The surface this binder covers is made mostly of loops, with a few strand positions alongside, on the fibronectin type-III domain of human leucine-rich repeat, immunoglobulin-like domain and transmembrane domain-containing protein 1. The binder is a nanobody, numbered sequentially along its chain. All structures here are computed, and so are the binding verdicts drawn from them; nothing is measured.

Target: MVRSVKVVGDTYHSVSLVWKAPQAKNTTAFSVLYAVFGQHSMRRVIVQPGKTRVTITGLLPKTKYVACVCVQGLVPRKEQCVIFSTNEV

Starting nanobody: QVKLEESGGGSVQAGGSLRLSCAASGHTISNYVVGWFRQVPGKEREGVARIDTDDGSTWYADSVRDRFTISQDNAKNTVYLQMNSLKLEDTAIYYCTLGLSFGRGDSPLFVVWGQGTQVTVSS

The predicted pose of the binder on its target:
Amino acid sequence: MVRSVKVVGDTYHSVSLVWKAPQAKNTTAFSVLYAVFGQHSMRRVIVQPGKTRVTITGLLPKTKYVACVCVQGLVPRKEQCVIFSTNEV
Amino acid sequence: QVKLEESGGGSVQAGGSLRLSCAASGHTISNYVVGWFRQVPGKEREGVARIDTDDGSTWYADSVRDRFTISQDNAKNTVYLQMNSLKLEDTAIYYCTLGLSFGRGDSPLFVVWGQGTQVTVSS
């Protein structure tokens, strides 16, 4: 359902993600999971129904991350994930 | 509603063995990494073992290598941790977890966690 997860902007402490969910109902919420790449601790942000983008803040600068987007309550597939790095300050 | 349920924990004397089970419900373990972590109160969780359910490849922490064996039964949607030659230092809460591997093989993102099972090793 969730596909084409892409980074569309980033700063030294944030990232903006977009995705497509062409058959999602207007009541479908999304989970955005992210972590420093190579670490096992992850954070979760819930994105309200009807939205297919998010800006994640509070990221460390010059740091490699993985982020995944799936329908809330599901486990993401690796194709629903992107790897990105934040900028230097 | 994905759930991981650990079982098989308990008390055992040093040198003994236990077998932990992690049964997944509401989601297949196929195409994921299943791992075991452990935590001693006051310390951070540490990785113990993991298995890639696609190709069966395994990883073990140095502290448990050659004593612990991780295995899978995909038909039962279950992963096992055979723990042999248990030491006092193995006393911990053991957590099962389900995660994603990203082609590099060693840094899964773990997204589902079980509630844990206690393992206590005594002399």

Each trial mutates the working design, the best nanobody so far, and is judged against it.

## Trial 1: D106V

Does D106V, in CDR3, help or harm binding?

Prediction: It helps. The aspartate has no lasting contact with the target, whereas valine rests against the target's F37. A nonpolar side chain probably suits that aromatic ring better than a charge does. The working design takes on V106.

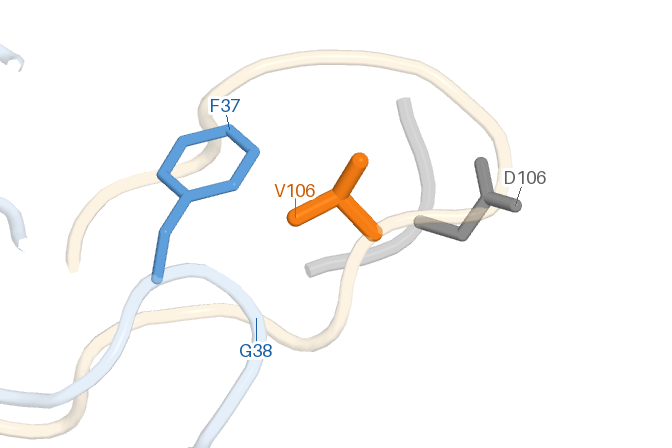
D106V beside the target's F37 and G38, with the old side chain gray, the new one orange and target residues blue. The close-ups each come from a single predicted structure, whose polar contacts are dashed; the text goes by what most predictions agree on, which may be fewer bonds.

## Trial 2: F102M

What happens to binding if we go with F102M in CDR3?

Prediction: It gets weaker. Phenylalanine lies against a hydrophobic patch formed by the target's F37, V66 and C81, while methionine only grazes F37 and V66. The binder's L109 picks up the target's V66, but that apparently cannot make up for the missing ring. F102 stays.

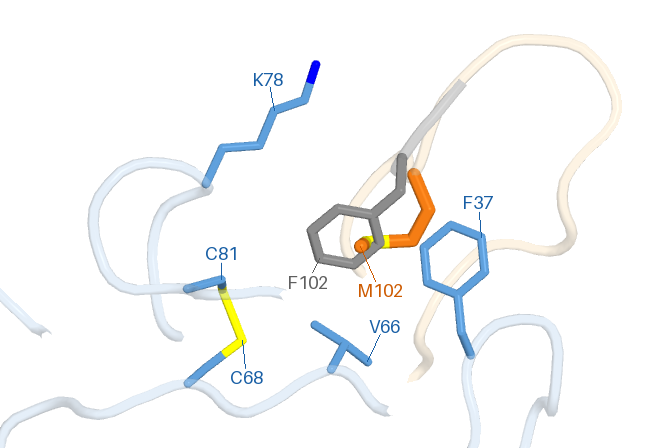
F102M with the target's F37, V66, C68, K78 and C81.

## Trial 3: S107T and F110V

Is the CDR3 pair S107T and F110V better, worse or a tie?

Prediction: Better. Serine only brushes the target's G38 and H40; threonine sits against both and hydrogen-bonds to the G38 backbone. Valine keeps phenylalanine's contact with H40 and adds a backbone-to-backbone hydrogen bond to it. Elsewhere, the binder's L100 and F102 reach the target's K78, and its V112 reaches the target's V75.

Both new residues are beta-branched, which may favor an extended chain suited to backbone pairing. We cannot divide the credit, and both join the working design.

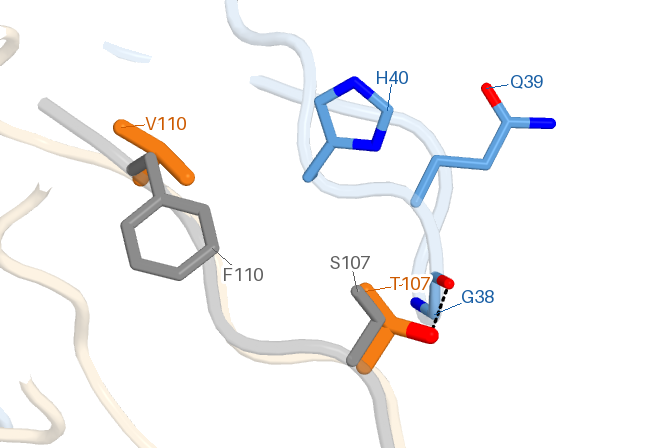
S107T and F110V with the target's G38, Q39 and H40.

## Trial 4: Y32L and F102W

Is Y32L in CDR1, together with F102W, an improvement or a regression?

Prediction: A regression. Tyrosine leans on the target's V75 and hydrogen-bonds to the P76 backbone; leucine loses the bond and hardly reaches V75. Tryptophan keeps phenylalanine's partners and adds the target's I83. Other contacts come and go, with the binder's L100 leaving the target's R77. The lost tyrosine is a plausible cause, but tryptophan's own effect is unknown. Neither is kept.

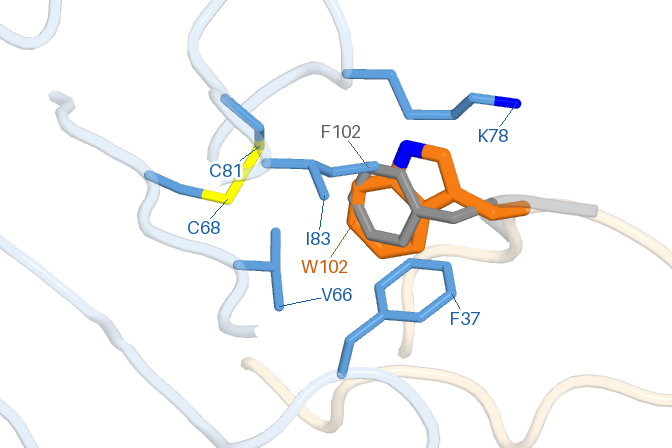
F102W with the target's F37, V66, K78, C81 and I83.

## Trial 5: L100F

Does L100F, in CDR3, make the nanobody stickier?

Prediction: No, far less sticky. Leucine nestles along the target's P76, R77 and K78. Phenylalanine trades P76 for C68 and C81, and the binder's V110 loses its packing against the target's H40. The ring may be too bulky to fit without shifting CDR3. We keep leucine.

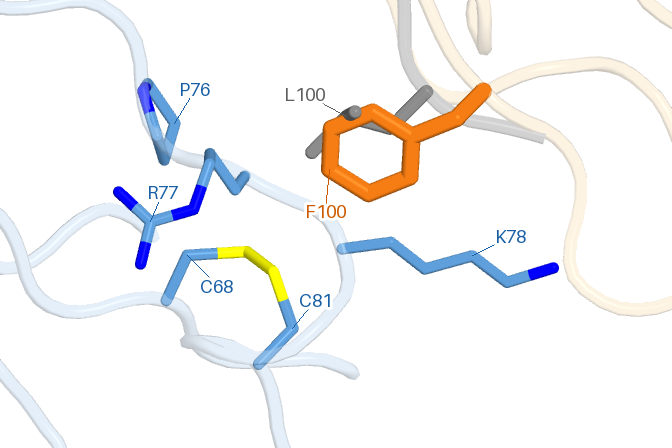
L100F with the target's C68, P76, R77, K78 and C81.

## Trial 6: L109R

Plainly put, does L109R in CDR3 help or harm?

Prediction: It harms binding badly. Leucine touches the target's M42, a nonpolar partner. The model cannot place the arginine variant reliably, so we have no new contacts to interpret. A long, charged side chain is plausibly a poor match here, and the mutation is dropped.

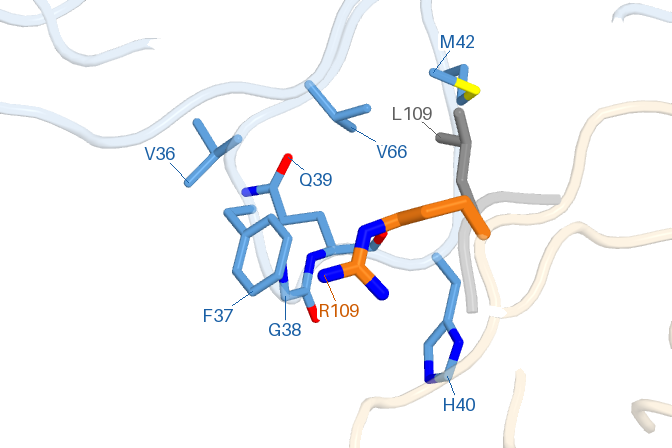
L109R with the target's F37, H40, M42 and V66.

## Trial 7: F102M

What happens with F102M now that the working design carries T107 and V110?

Prediction: Binding again weakens. Phenylalanine spans the target's F37, V66, K78 and C81, and methionine holds only F37. The same result in a changed background suggests that this patch needs a broad, rigid face as well as hydrophobicity. F102 remains.

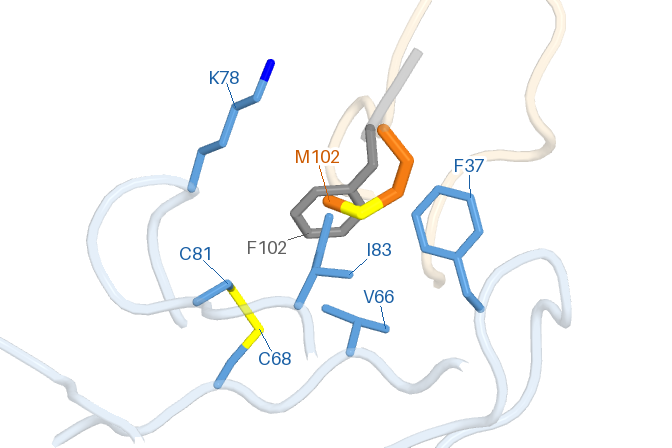
F102M with the target's F37, V66, K78, C81 and I83.

## Trial 8: L109D

How would you tag L109D: better, worse or tie?

Prediction: Far worse. Aspartate keeps leucine's contact with the target's M42, adds V66 and hydrogen-bonds to the G38 backbone. However, the binder's T107 loses its own bond to G38 and its contact with H40, and L100 leaves the target's P76. Since arginine also fares badly, the likely problem is burying a charge of either sign among nonpolar neighbors. Aspartate is rejected.

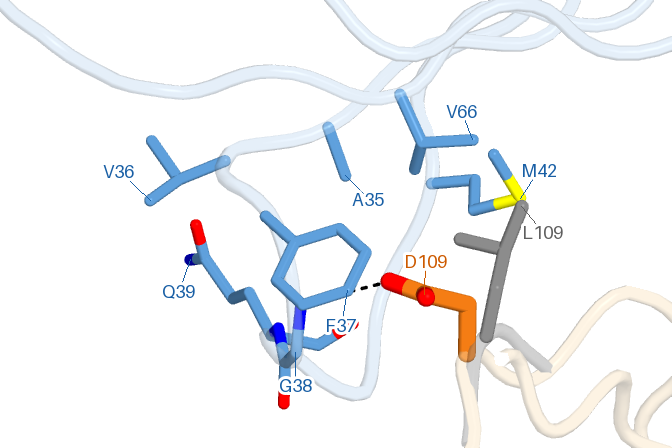
L109D with the target's G38, M42 and V66.

## Trial 9: S101P

Is S101P, in CDR3, an improvement or a regression?

Prediction: A regression. Both residues make a backbone hydrogen bond to the target's K78. The losses lie farther along the binder, where T107 gives up its bond to the target's G38 and V110 its packing against H40. Proline's restricted backbone may reshape the loop. Serine stays.

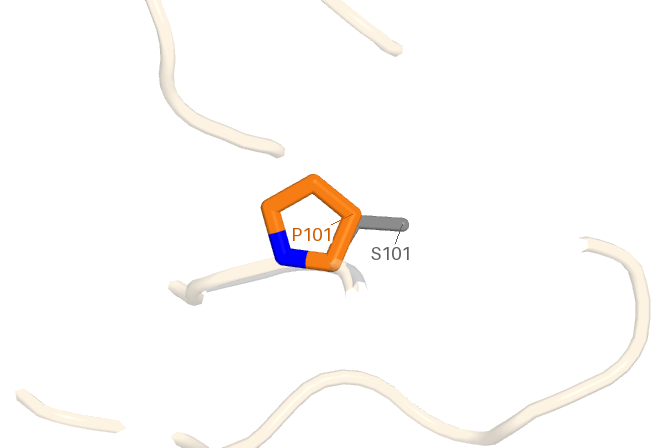
Close-up of S101P, with no target residue near enough to be drawn.

## Trial 10: Y32L and V111I

Do Y32L and the CDR3 mutation V111I make the binder stickier?

Prediction: No, less sticky. Leucine again forfeits the bond to the target's P76 and only skims V75. Isoleucine keeps valine's contact with P76 but exchanges V75 for the target's L33. The binder's L100 also loses the target's R77 and K78, and V112 loses V75. The hold on this target loop seems to loosen, though we cannot blame either mutation alone. Both are discarded.

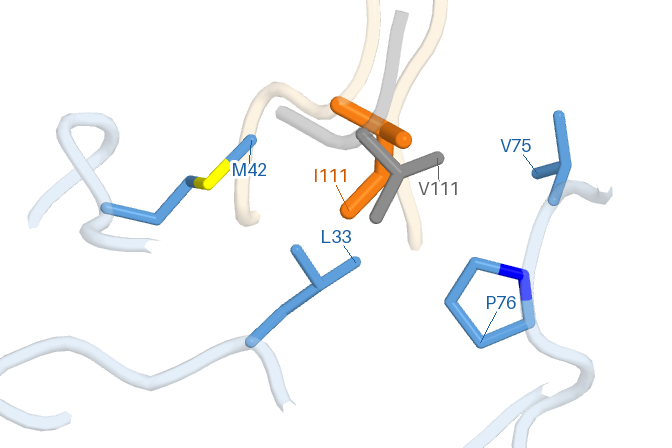
V111I with the target's L33, M42, V75 and P76.

## Trial 11: S101Y and V106Y

Do S101Y and V106Y together help or harm?

Prediction: They harm binding greatly. Position 101 still bonds through its backbone to the target's K78, and position 106 still meets the target's F37. Yet the binder's T107 loses its bond to the target's G38, and V110 its packing against H40. The added bulk may distort CDR3, though either tyrosine could be responsible. The working design is unchanged.

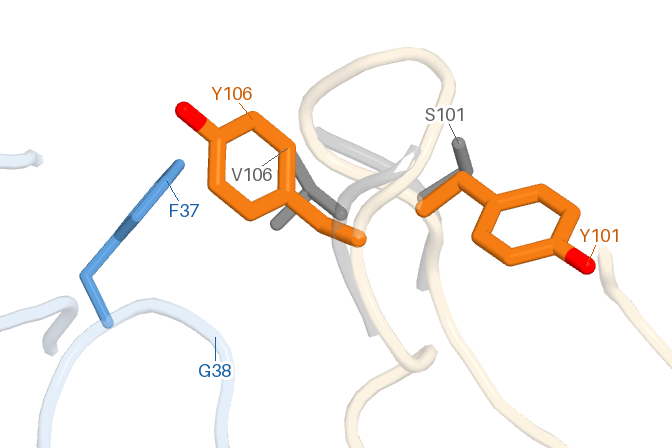
V106Y and S101Y, with the target's F37 and G38.

## Trial 12: D54S

What happens to binding with D54S in CDR2?

Prediction: Nothing much; it is roughly unchanged. Neither aspartate nor serine keeps up a contact with the target, which probably explains why removing the charge matters so little. D54 is retained.

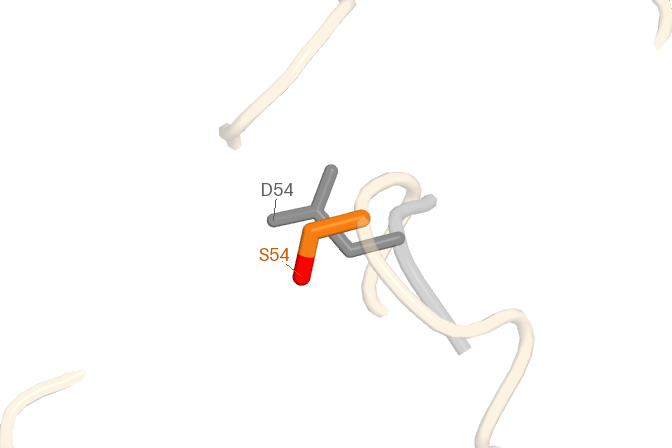
Close-up of D54S, with no target residue within drawing range.

## Trial 13: Y32D and L100H

Better, worse or tie: where do Y32D and L100H belong as a pair?

Prediction: Worse, by a wide margin. Aspartate loses tyrosine's hold on the target's V75 and P76. Histidine keeps leucine's contacts with R77 and K78 and hydrogen-bonds to the P76 backbone, while the binder's T107 loses its bond to the target's G38. Polar replacements may suit this largely nonpolar stretch poorly, but their separate effects are unknown. Neither goes forward.

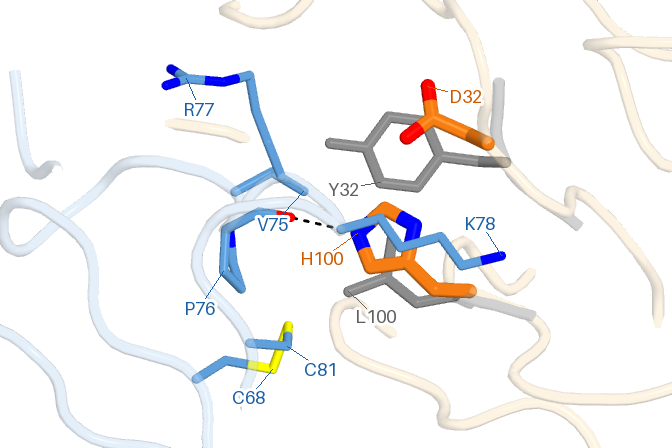
L100H and Y32D with the target's V75, P76, R77 and K78.

## Trial 14: T107Q

Is T107Q an improvement or a regression?

Prediction: Neither; it performs on par. Threonine bonds to the target's G38 backbone and touches G38 and H40. Glutamine concentrates on H40, lying against it and hydrogen-bonding to both its backbone and its side chain. One polar arrangement seems to substitute for the other. Threonine stays.

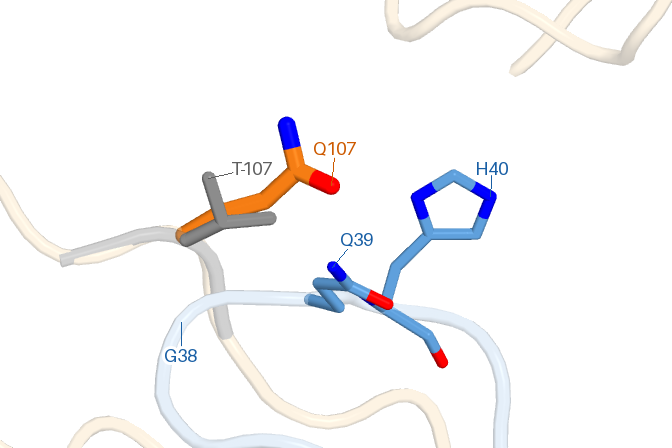
T107Q with the target's G38, Q39 and H40.

## Trial 15: L109P

Does L109P make the binder stickier?

Prediction: Yes, stickier. Proline touches the target's M42 just as leucine does, and the binder's L100 actually loses the target's P76 and K78, so the contacts do not explain the gain. Unlike arginine and aspartate, proline keeps this position nonpolar, and it may also stiffen CDR3 in a useful shape. P109 enters the working design.

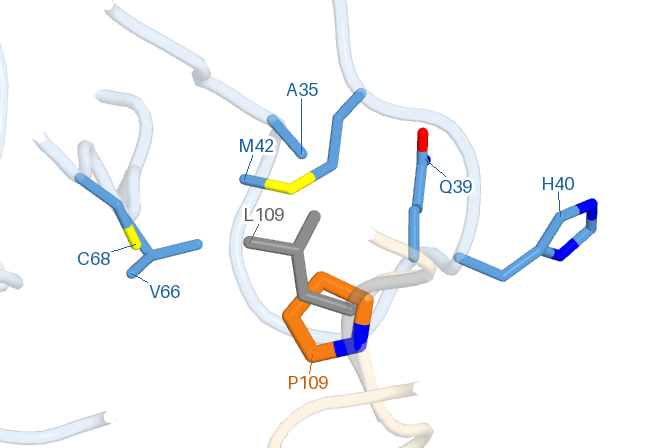
L109P with the target's A35, H40, M42 and V66.

## Trial 16: Y32I

Does Y32I on its own help or harm?

Prediction: It harms binding severely. Isoleucine keeps neither the contact with the target's V75 nor the bond to P76, and the binder's L100 loses the target's R77. With position 32 now isolated, we can infer that tyrosine's reach and hydroxyl matter, which also fits the leucine and aspartate variants. Y32 stays.

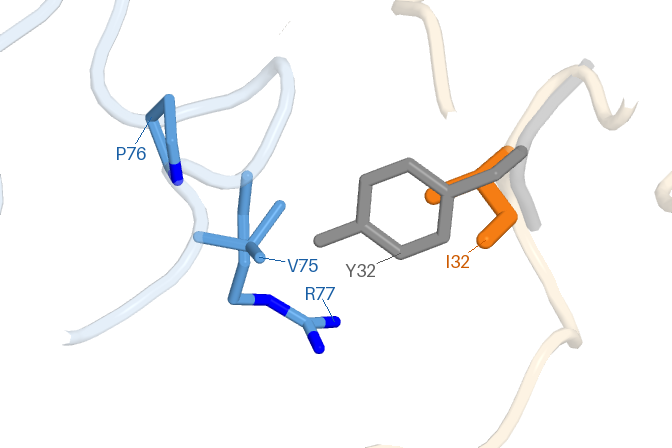
Y32I with the target's V75, P76 and R77.

## Trial 17: V110A

What happens to binding if we choose V110A?

Prediction: It weakens. The backbone-to-backbone bond with the target's H40 survives, but the binder's T107 loses both its bond to the target's G38 and its packing there. Valine's branched side chain may help hold this part of CDR3 in place, so we keep it.

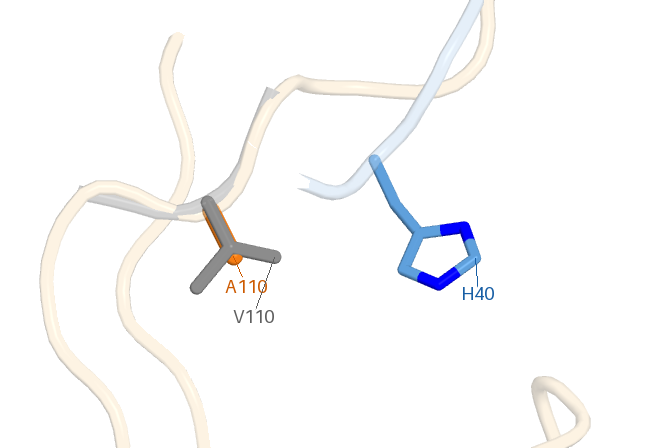
V110A beside the target's H40.

## Trial 18: H27M and V110M

How would you tag H27M in CDR1 combined with V110M: better, worse or tie?

Prediction: Worse. M27 meets the target's V75 as histidine does, M110 preserves the backbone bond to the target's H40, and the binder's L100 regains the target's P76. These contacts do not account for the decline, and either methionine could cause it. Neither is adopted.

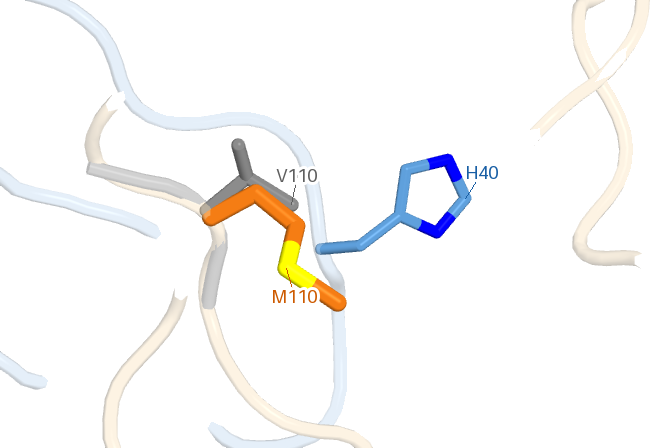
V110M beside the target's H40.

## What this target wants

The best design overall carries D106V, S107T, L109P and F110V. It is predicted to bind far better than the starting nanobody, and its modelled interface is confident.

Final nanobody: QVKLEESGGGSVQAGGSLRLSCAASGHTISNYVVGWFRQVPGKEREGVARIDTDDGSTWYADSVRDRFTISQDNAKNTVYLQMNSLKLEDTAIYYCTLGLSFGRGVTPPVVVWGQGTQVTVSS

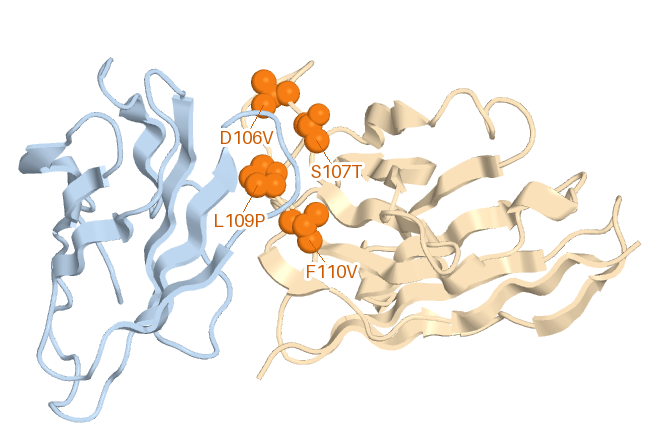
The whole final complex, with the target pale blue, the binder pale orange and side chains that differ from the start as orange spheres.

The predictions favor a binder that holds three neighboring areas, mainly through CDR3. On the target's hydrophobic patch of F37, V66, C81 and I83, they favor phenylalanine at binder position 102, with valine at 106 beside the target's F37.

Along the target's G38 to M42, they favor a neutral hydrogen-bonding residue at 107, either threonine or glutamine. Nonpolar proline does best at 109, against M42, and valine is preferred at 110, where the backbone pairs with H40.

At the target's V75 to K78, they favor the binder's Y32, which combines packing with a hydrogen bond, along with leucine at 100 and serine at 101. The binder's V2, H27, V111 and V112 also surround the target's V75, though none is tested alone.

The predictions argue against a charge at 109, losing the tyrosine at 32, phenylalanine at 100, proline at 101, methionine at 102 and alanine at 110. They also favor judging the loop as a whole, since a new contact at the mutated position often comes with losses elsewhere.